# Fitting a two-helix minibinder to the glycine cleavage system H protein

The surface covered on this bacterial glycine cleavage system H protein is a patch of strands and loops beside a short helix. It offers exposed hydrophobic side chains, acidic groups and stretches of accessible backbone to a helical binder of 63 residues.

Target sequence: MPELDSYRFTRTHEWVCPQGQGEALVGISDHAQSQLGDVIFLELPTVGAHLKAGDRLGAIESVKAASDLYSPASGEVAEVNPALTATPELVNQDPYQTGWLFRLKLEGDLPAGLMDAAAYDSYAQSDPH

Starting binder: MSEDEIDEIRMEILKEMIKELYRRIPSAGGGERKRLKEMIMMLVEMLHAIYERLERRRRRRRR

Folding the sequences together gives this model.
Amino acid sequence: MPELDSYRFTRTHEWVCPQGQGEALVGISDHAQSQLGDVIFLELPTVGAHLKAGDRLGAIESVKAASDLYSPASGEVAEVNPALTATPELVNQDPYQTGWLFRLKLEGDLPAGLMDAAAYDSYAQSDPH
Amino acid sequence: MSEDEIDEIRMEILKEMIKELYRRIPSAGGGERKRLKEMIMMLVEMLHAIYERLERRRRRRRR
Repeated sequence: MPELDSYRFTRTHEWVCPQGQGEALVGISDHAQSQLGDVIFLELPTVGAHLKAGDRLGAIESVKAASDLYSPASGEVAEVNPALTATPELVNQDPYQTGWLFRLKLEGDLPAGLMDAAAYDSYAQSDPH
Repeated sequence: MSEDEIDEIRMEILKEMIKELYRRIPSAGGGERKRLKEMIMMLVEMLHAIYERLERRRRRRRR
């Protein structure tokens, strides 16, 4: 498990991790991928799309269910993970590193209500949807 | 071959069909794109239905 000190989490199980230079990666938590099961494909935003924190950005389809995704931060989509079209299972195998979904060029600070990893762990254990 | 094993094979086939159709969407024109999305939705519904019945049989056996 990678060091998650810089990661911040939403109540809908997305994470955002600042990368410096005003950019951040976005993904889903290990808890979320385990609840979804095998990921088959993703609906992700296009490069250049503008997102506000809390916007529905897309969806994940798995063998078990579909789940909507919500943006953890405001910004412009700078890159979508090119590996996920061919290898969506990276989201299951390595959700915090190679399984990232897209990269944002951040607009302002991260939302104040995001959880750190410890708070998220407690939240996810008490709300196992 | 058990019912579980048959359903597992059905799910693998459906997963591969869905992934193949999904790969075609970026290069598809408007009408074909709509047809591909409709086909994917039908296959996803079938996949979820098989998953549900497989899980129900497994829960019964664990009792």

All structures and binding outcomes here are predicted by a model, not measured.

At the start, the binder's first helix lays Ile18 and Tyr22 over the target's Ile40 and Phe41, while its second follows the target from Glu61 to Ala65. Each mutant is made from the running best and compared with it.

## 1. M11V/R23E

M11V/R23E ranks worse than the starting design. Both positions lie on the first helix, where Met11 only grazes target Val63 and Arg23 target Ala86. The mutant cannot be placed reliably, and such faint contacts explain neither the loss nor which mutation causes it.

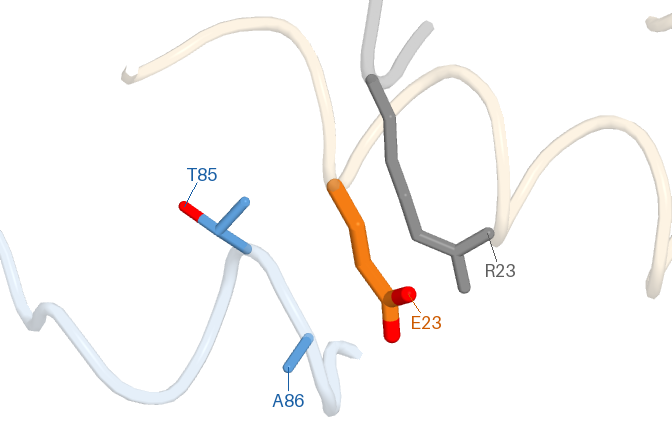
R23E beside target Thr85 and Ala86, with the old side chain gray, the new one orange and target residues blue. Dashes in these pictures mark polar contacts in a single prediction; the description keeps to bonds found in a majority of the models.

## 2. Y51H

Y51H is disfavored by the calculation. Tyr51, on the second helix, rests against target Lys64. The smaller, more polar histidine may cover that lysine less well in this design, but there is no dependable model of the complex to check.

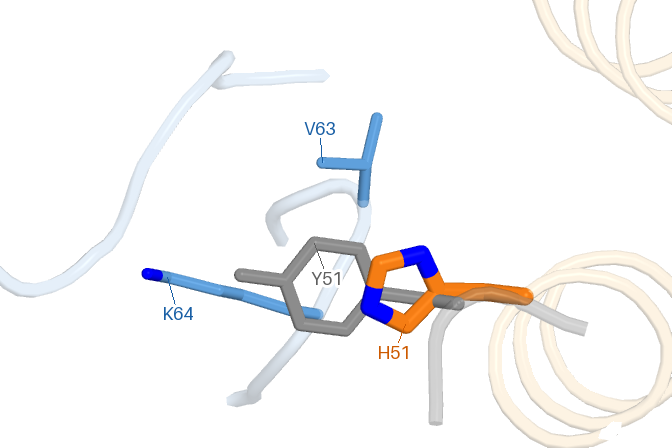
Y51H beside target Val63 and Lys64.

## 3. H48R

With H48R, predicted affinity rises, and the mutant becomes the running best. On the second helix, His48 hydrogen-bonds to the backbone of target Ser62 and touches Lys64 and Ala65. Arginine keeps that bond, adds another to the Ala65 backbone, lies against Val63 and forms a salt bridge with Glu61. Its long, positively charged side chain probably suits a site where a carboxylate adjoins exposed backbone.

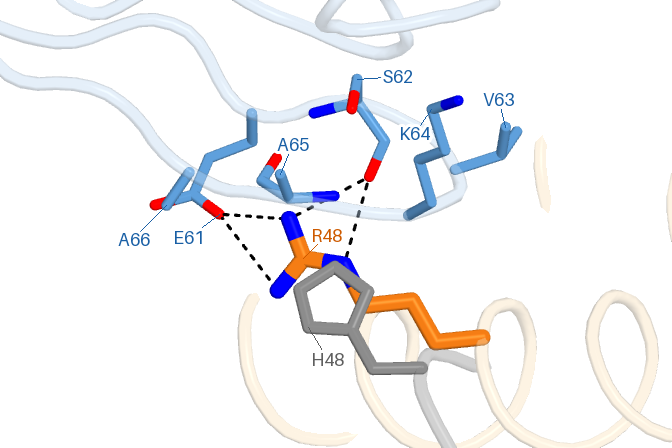
H48R with target residues Glu61 through Ala66.

## 4. Y51F

Y51F leaves computed binding about level, so tyrosine stays. Either ring sits against target Val63 and Lys64, suggesting that the hydroxyl contributes little.

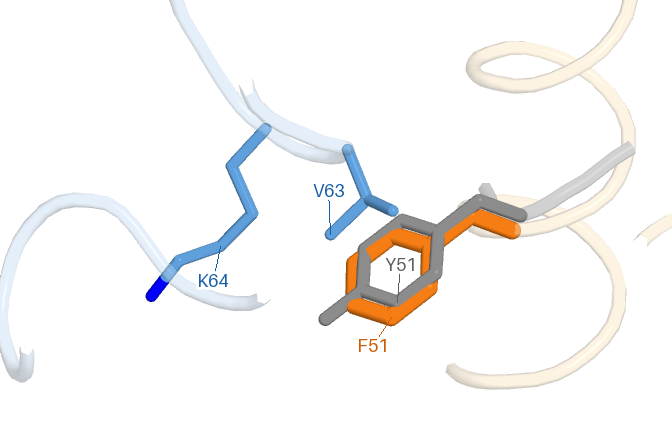
Y51F next to target Val63 and Lys64.

## 5. I18L

I18L is predicted to destabilize the complex. Binder Ile18 leans on target Ile40, whereas the leucine mutant finds no convincing placement. The two side chains are isomers, so the position of the branch presumably matters.

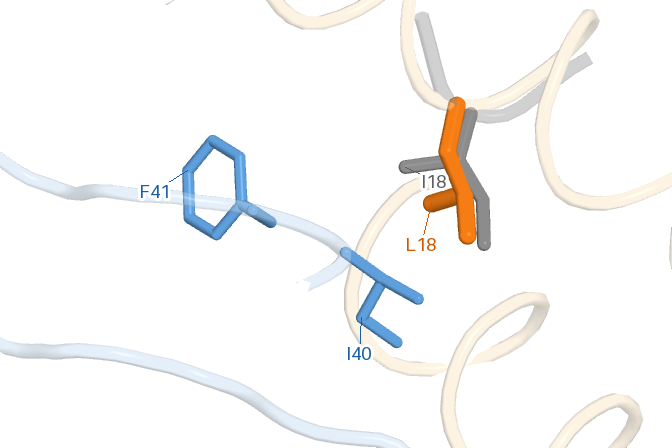
I18L near target Ile40 and Phe41.

## 6. Y22R

Y22R is favored by the calculation and carried forward. Binder Tyr22 contacts target Phe41 and Thr85 and hydrogen-bonds to the Leu42 backbone. Arginine instead bonds to the backbone of target Ile40, Thr85 and Ala86, and lies along Thr85 and Pro88.

Binder Ile25 and Pro26 also reach target Thr85, and binder Lys37 meets target Phe41. These gains apparently outweigh the lost salt bridges from binder Lys15 and Lys19 to target Asp38 and Glu89.

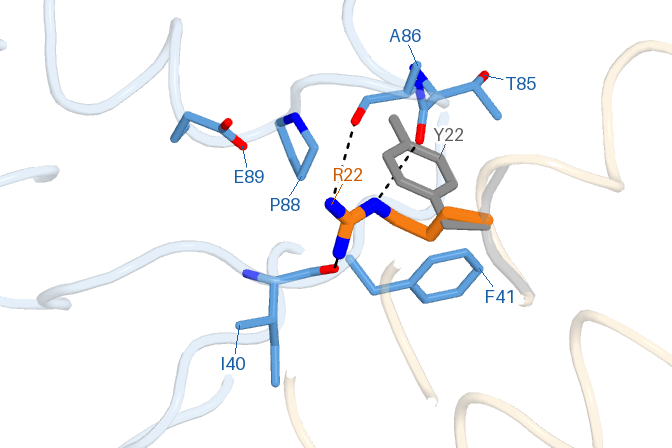
Y22R among target Ile40, Phe41, Thr85, Ala86 and Pro88, with the old binder laid onto the new pose.

## 7. R22K/Y51I

Computed binding goes down sharply with R22K/Y51I, and no trustworthy arrangement emerges. Lysine probably cannot reproduce the spread of backbone hydrogen bonds made by binder Arg22, and isoleucine offers no flat ring to target Val63 and Lys64. Either change could be responsible.

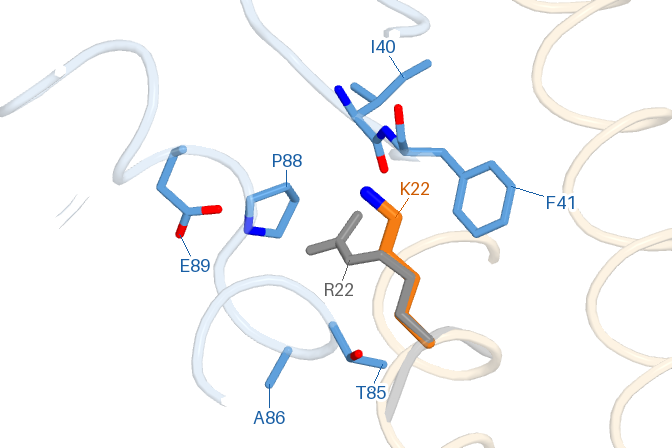
R22K near target Ile40, Thr85, Ala86 and Pro88, with the mutant laid onto the earlier design's pose.

## 8. I18L

I18L, now in the Arg22 background, ranks far worse. Both side chains only brush target Ile40, so the local contact does not explain the drop. Binder Ile25 loses target Thr85 and binder Lys37 loses target Phe41, hinting that leucine alters how the helices sit.

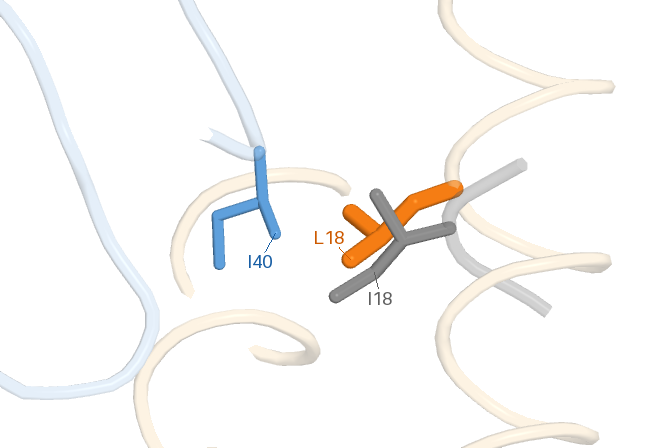
I18L beside target Ile40.

## 9. Y51H

Y51H makes little difference to predicted affinity this time, and is not kept. Histidine preserves the tyrosine's packing against target Val63 and Lys64. Perhaps the arginines acquired at binder positions 22 and 48 make the interface less dependent on this ring.

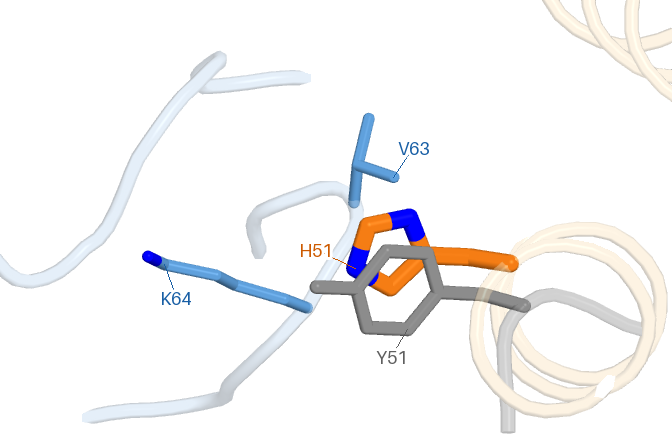
Y51H with target Val63 and Lys64.

## 10. M11L/I40V

M11L/I40V is strongly disfavored by the calculation. Leu11 loses the methionine's light touch on target Val63, while Val40, on the binder's second helix, still meets target Phe41. Binder Arg22 and Ile25 stop packing against target Thr85, although binder Lys15 and Leu47 gain contacts elsewhere. A smaller side chain over Phe41 might shift the binder, but the mutations cannot be separated.

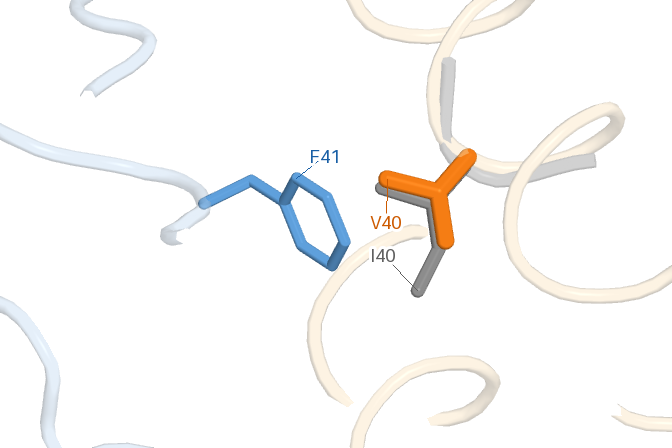
I40V against target Phe41.

## 11. R23I/Y51H

R23I/Y51H is predicted to stabilize the complex, and both mutations join the running best. Binder Arg23 has no persistent partner, whereas Ile23 skims target Thr85 and Ala86. His51 retains the contacts with target Val63 and Lys64. Elsewhere, binder Lys15 regains its salt bridge to target Asp38, Ile25 moves from target Thr85 to Phe41, and Leu47 reaches target Ile40.

Since Y51H alone is neutral in this background, the gain probably comes from R23I, by itself or in concert with histidine.

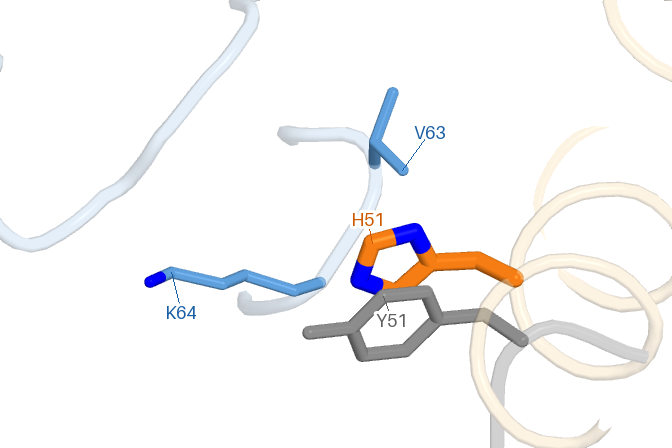
Y51H alongside target Val63 and Lys64.

## 12. I23Y/H51E

Predicted affinity falls steeply with I23Y/H51E. Tyr23 packs more fully than isoleucine against target Thr85 and Ala86, but neighboring binder Arg22 loses its Thr85 packing and Ala86 hydrogen bond. Glu51 keeps target Val63 and loses Lys64, despite the complementary charge, and the salt bridge to target Asp38 also goes. Crowding at position 23 and loss of the ring at 51 are both plausible causes.

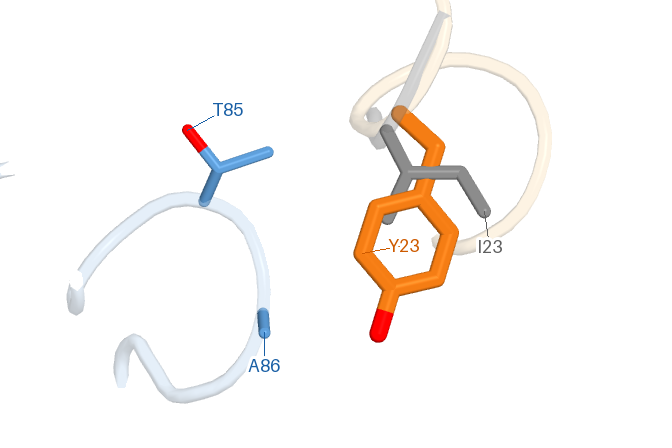
I23Y beside target Thr85 and Ala86.

## 13. I18W/K19L

I18W/K19L ranks far below the running best. Binder Ile18 and Lys19 make glancing contact with target Ile40 and Ala86, respectively. In the mutant the binder sits differently, with Trp18 against target Asp38, Ile40 and Val63, and Leu19 against Val63. The bulky indole may not fit the earlier arrangement, though removing the lysine could also matter.

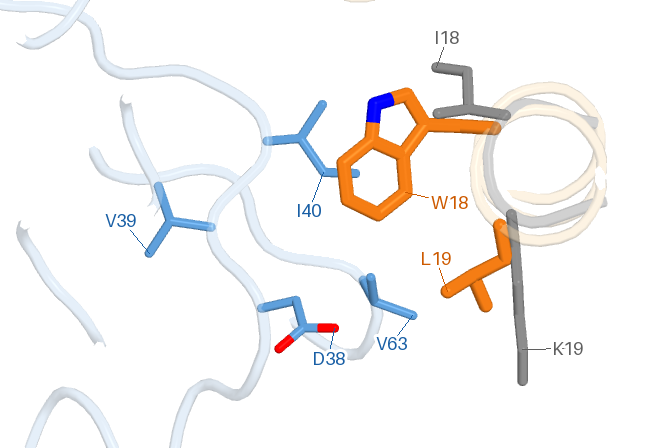
I18W/K19L with target Asp38, Val39, Ile40 and Val63, the old binder laid onto the new pose.

## 14. R22A/L47V

Computed binding goes up with R22A/L47V, which becomes the running best. Ala22 gives up the arginine's backbone hydrogen bonds and keeps only its contact with target Phe41. Val47, on the second helix, touches target Ile40 as leucine does.

Binder Lys19 now hydrogen-bonds to the backbone of target Ala86 and packs against Ala86 and Pro88, while binder Lys15, Pro26 and Lys37 lose interactions. Smaller side chains may let the helices settle so that Lys19 takes over part of the arginine's role, but neither mutation can be credited alone.

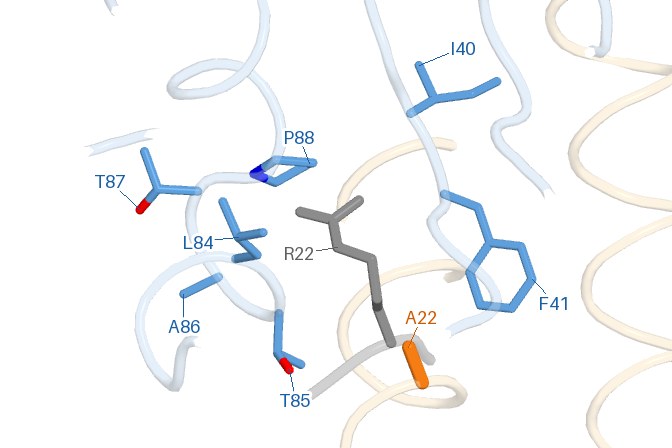
R22A with target Ile40, Phe41 and Leu84 through Pro88.

## 15. K15Y/I25E

The calculation heavily disfavors K15Y/I25E. On the first helix, Tyr15 keeps the lysine's contact with target Ile40 and adds Val63. Glu25, however, has no lasting partner where isoleucine covers target Phe41. Trading hydrophobic packing for a carboxylate near an acidic surface is a likely cost, although the tyrosine may contribute.

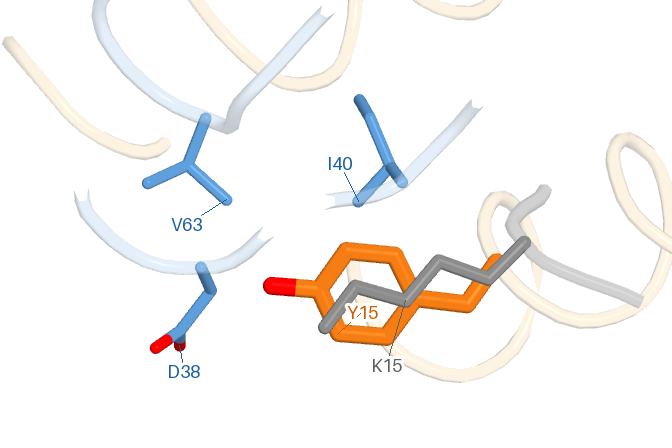
K15Y near target Asp38, Ile40 and Val63.

## 16. R48L

R48L is predicted to destabilize the complex severely. Leucine still touches target Val63, but cannot make the salt bridge to Glu61 or the hydrogen bonds to the Ser62 and Ala65 backbone. Together with H48R, this points to the guanidinium group as the valuable part of the arginine.

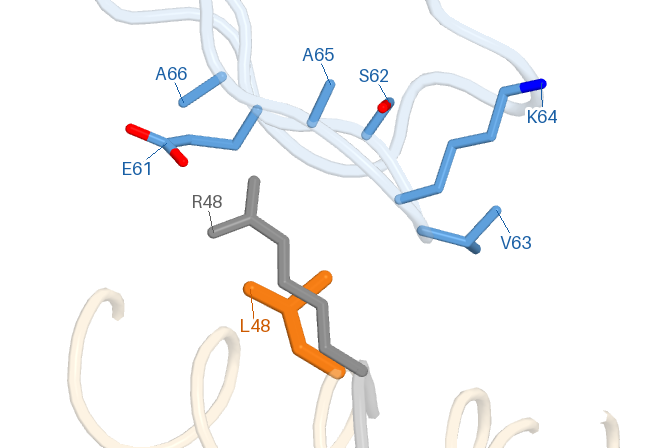
R48L with target residues Glu61 through Ala66.

## 17. H51Y

H51Y ranks about the same, so histidine stays. Binder His51 here contacts only target Val63. Tyrosine adds Lys64, apparently to little effect.

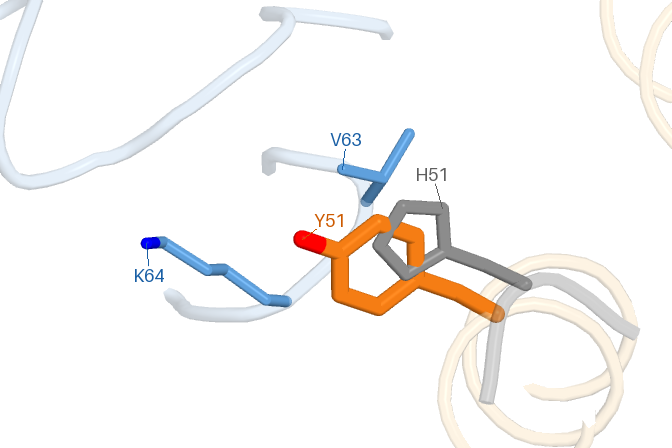
H51Y beside target Val63 and Lys64.

## What this target wants

The best design overall is mutant 14, which carries Y22A/R23I/L47V/H48R/Y51H relative to the start. It ranks far better than the starting binder, and its interface is predicted with confidence.

Final binder: MSEDEIDEIRMEILKEMIKELAIRIPSAGGGERKRLKEMIMMLVEMVRAIHERLERRRRRRRR

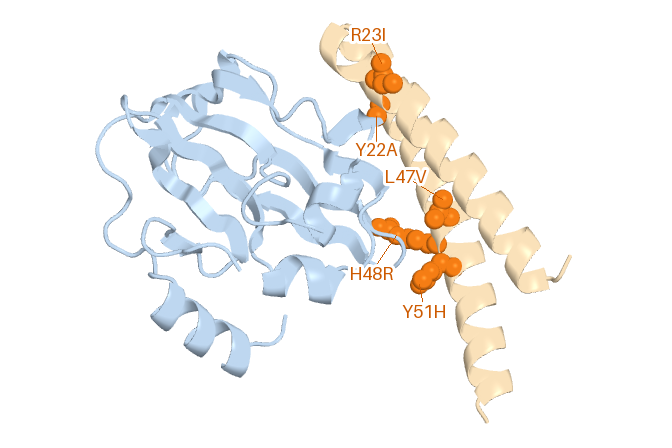
The final complex, with the target pale blue, the binder pale orange and side chains that differ from the start as orange spheres.

Most clearly, the predictions favor arginine at binder position 48, pairing with target Glu61 and bonding to the nearby backbone. They also favor compact hydrophobic cover for target Ile40 and Phe41, supplied by binder Ile18, Ala22, Ile25, Ile40, Val44 and Val47.

Toward the target's short helix, the favored arrangement has binder Ile23 against Thr85 and a hydrogen-bond donor for the Ala86 backbone, either Arg22 or, once positions 22 and 47 are trimmed, Lys19. Position 51 accepts a ring against target Val63: tyrosine, phenylalanine or, in the later backgrounds, histidine.

The clearest things to avoid are leucine at binder positions 18 and 48. Tryptophan at 18, lysine at 22, tyrosine at 23, valine at 40, isoleucine at 51 and glutamate at 23, 25 or 51 are also suspect, though each is disfavored only as half of a double mutant.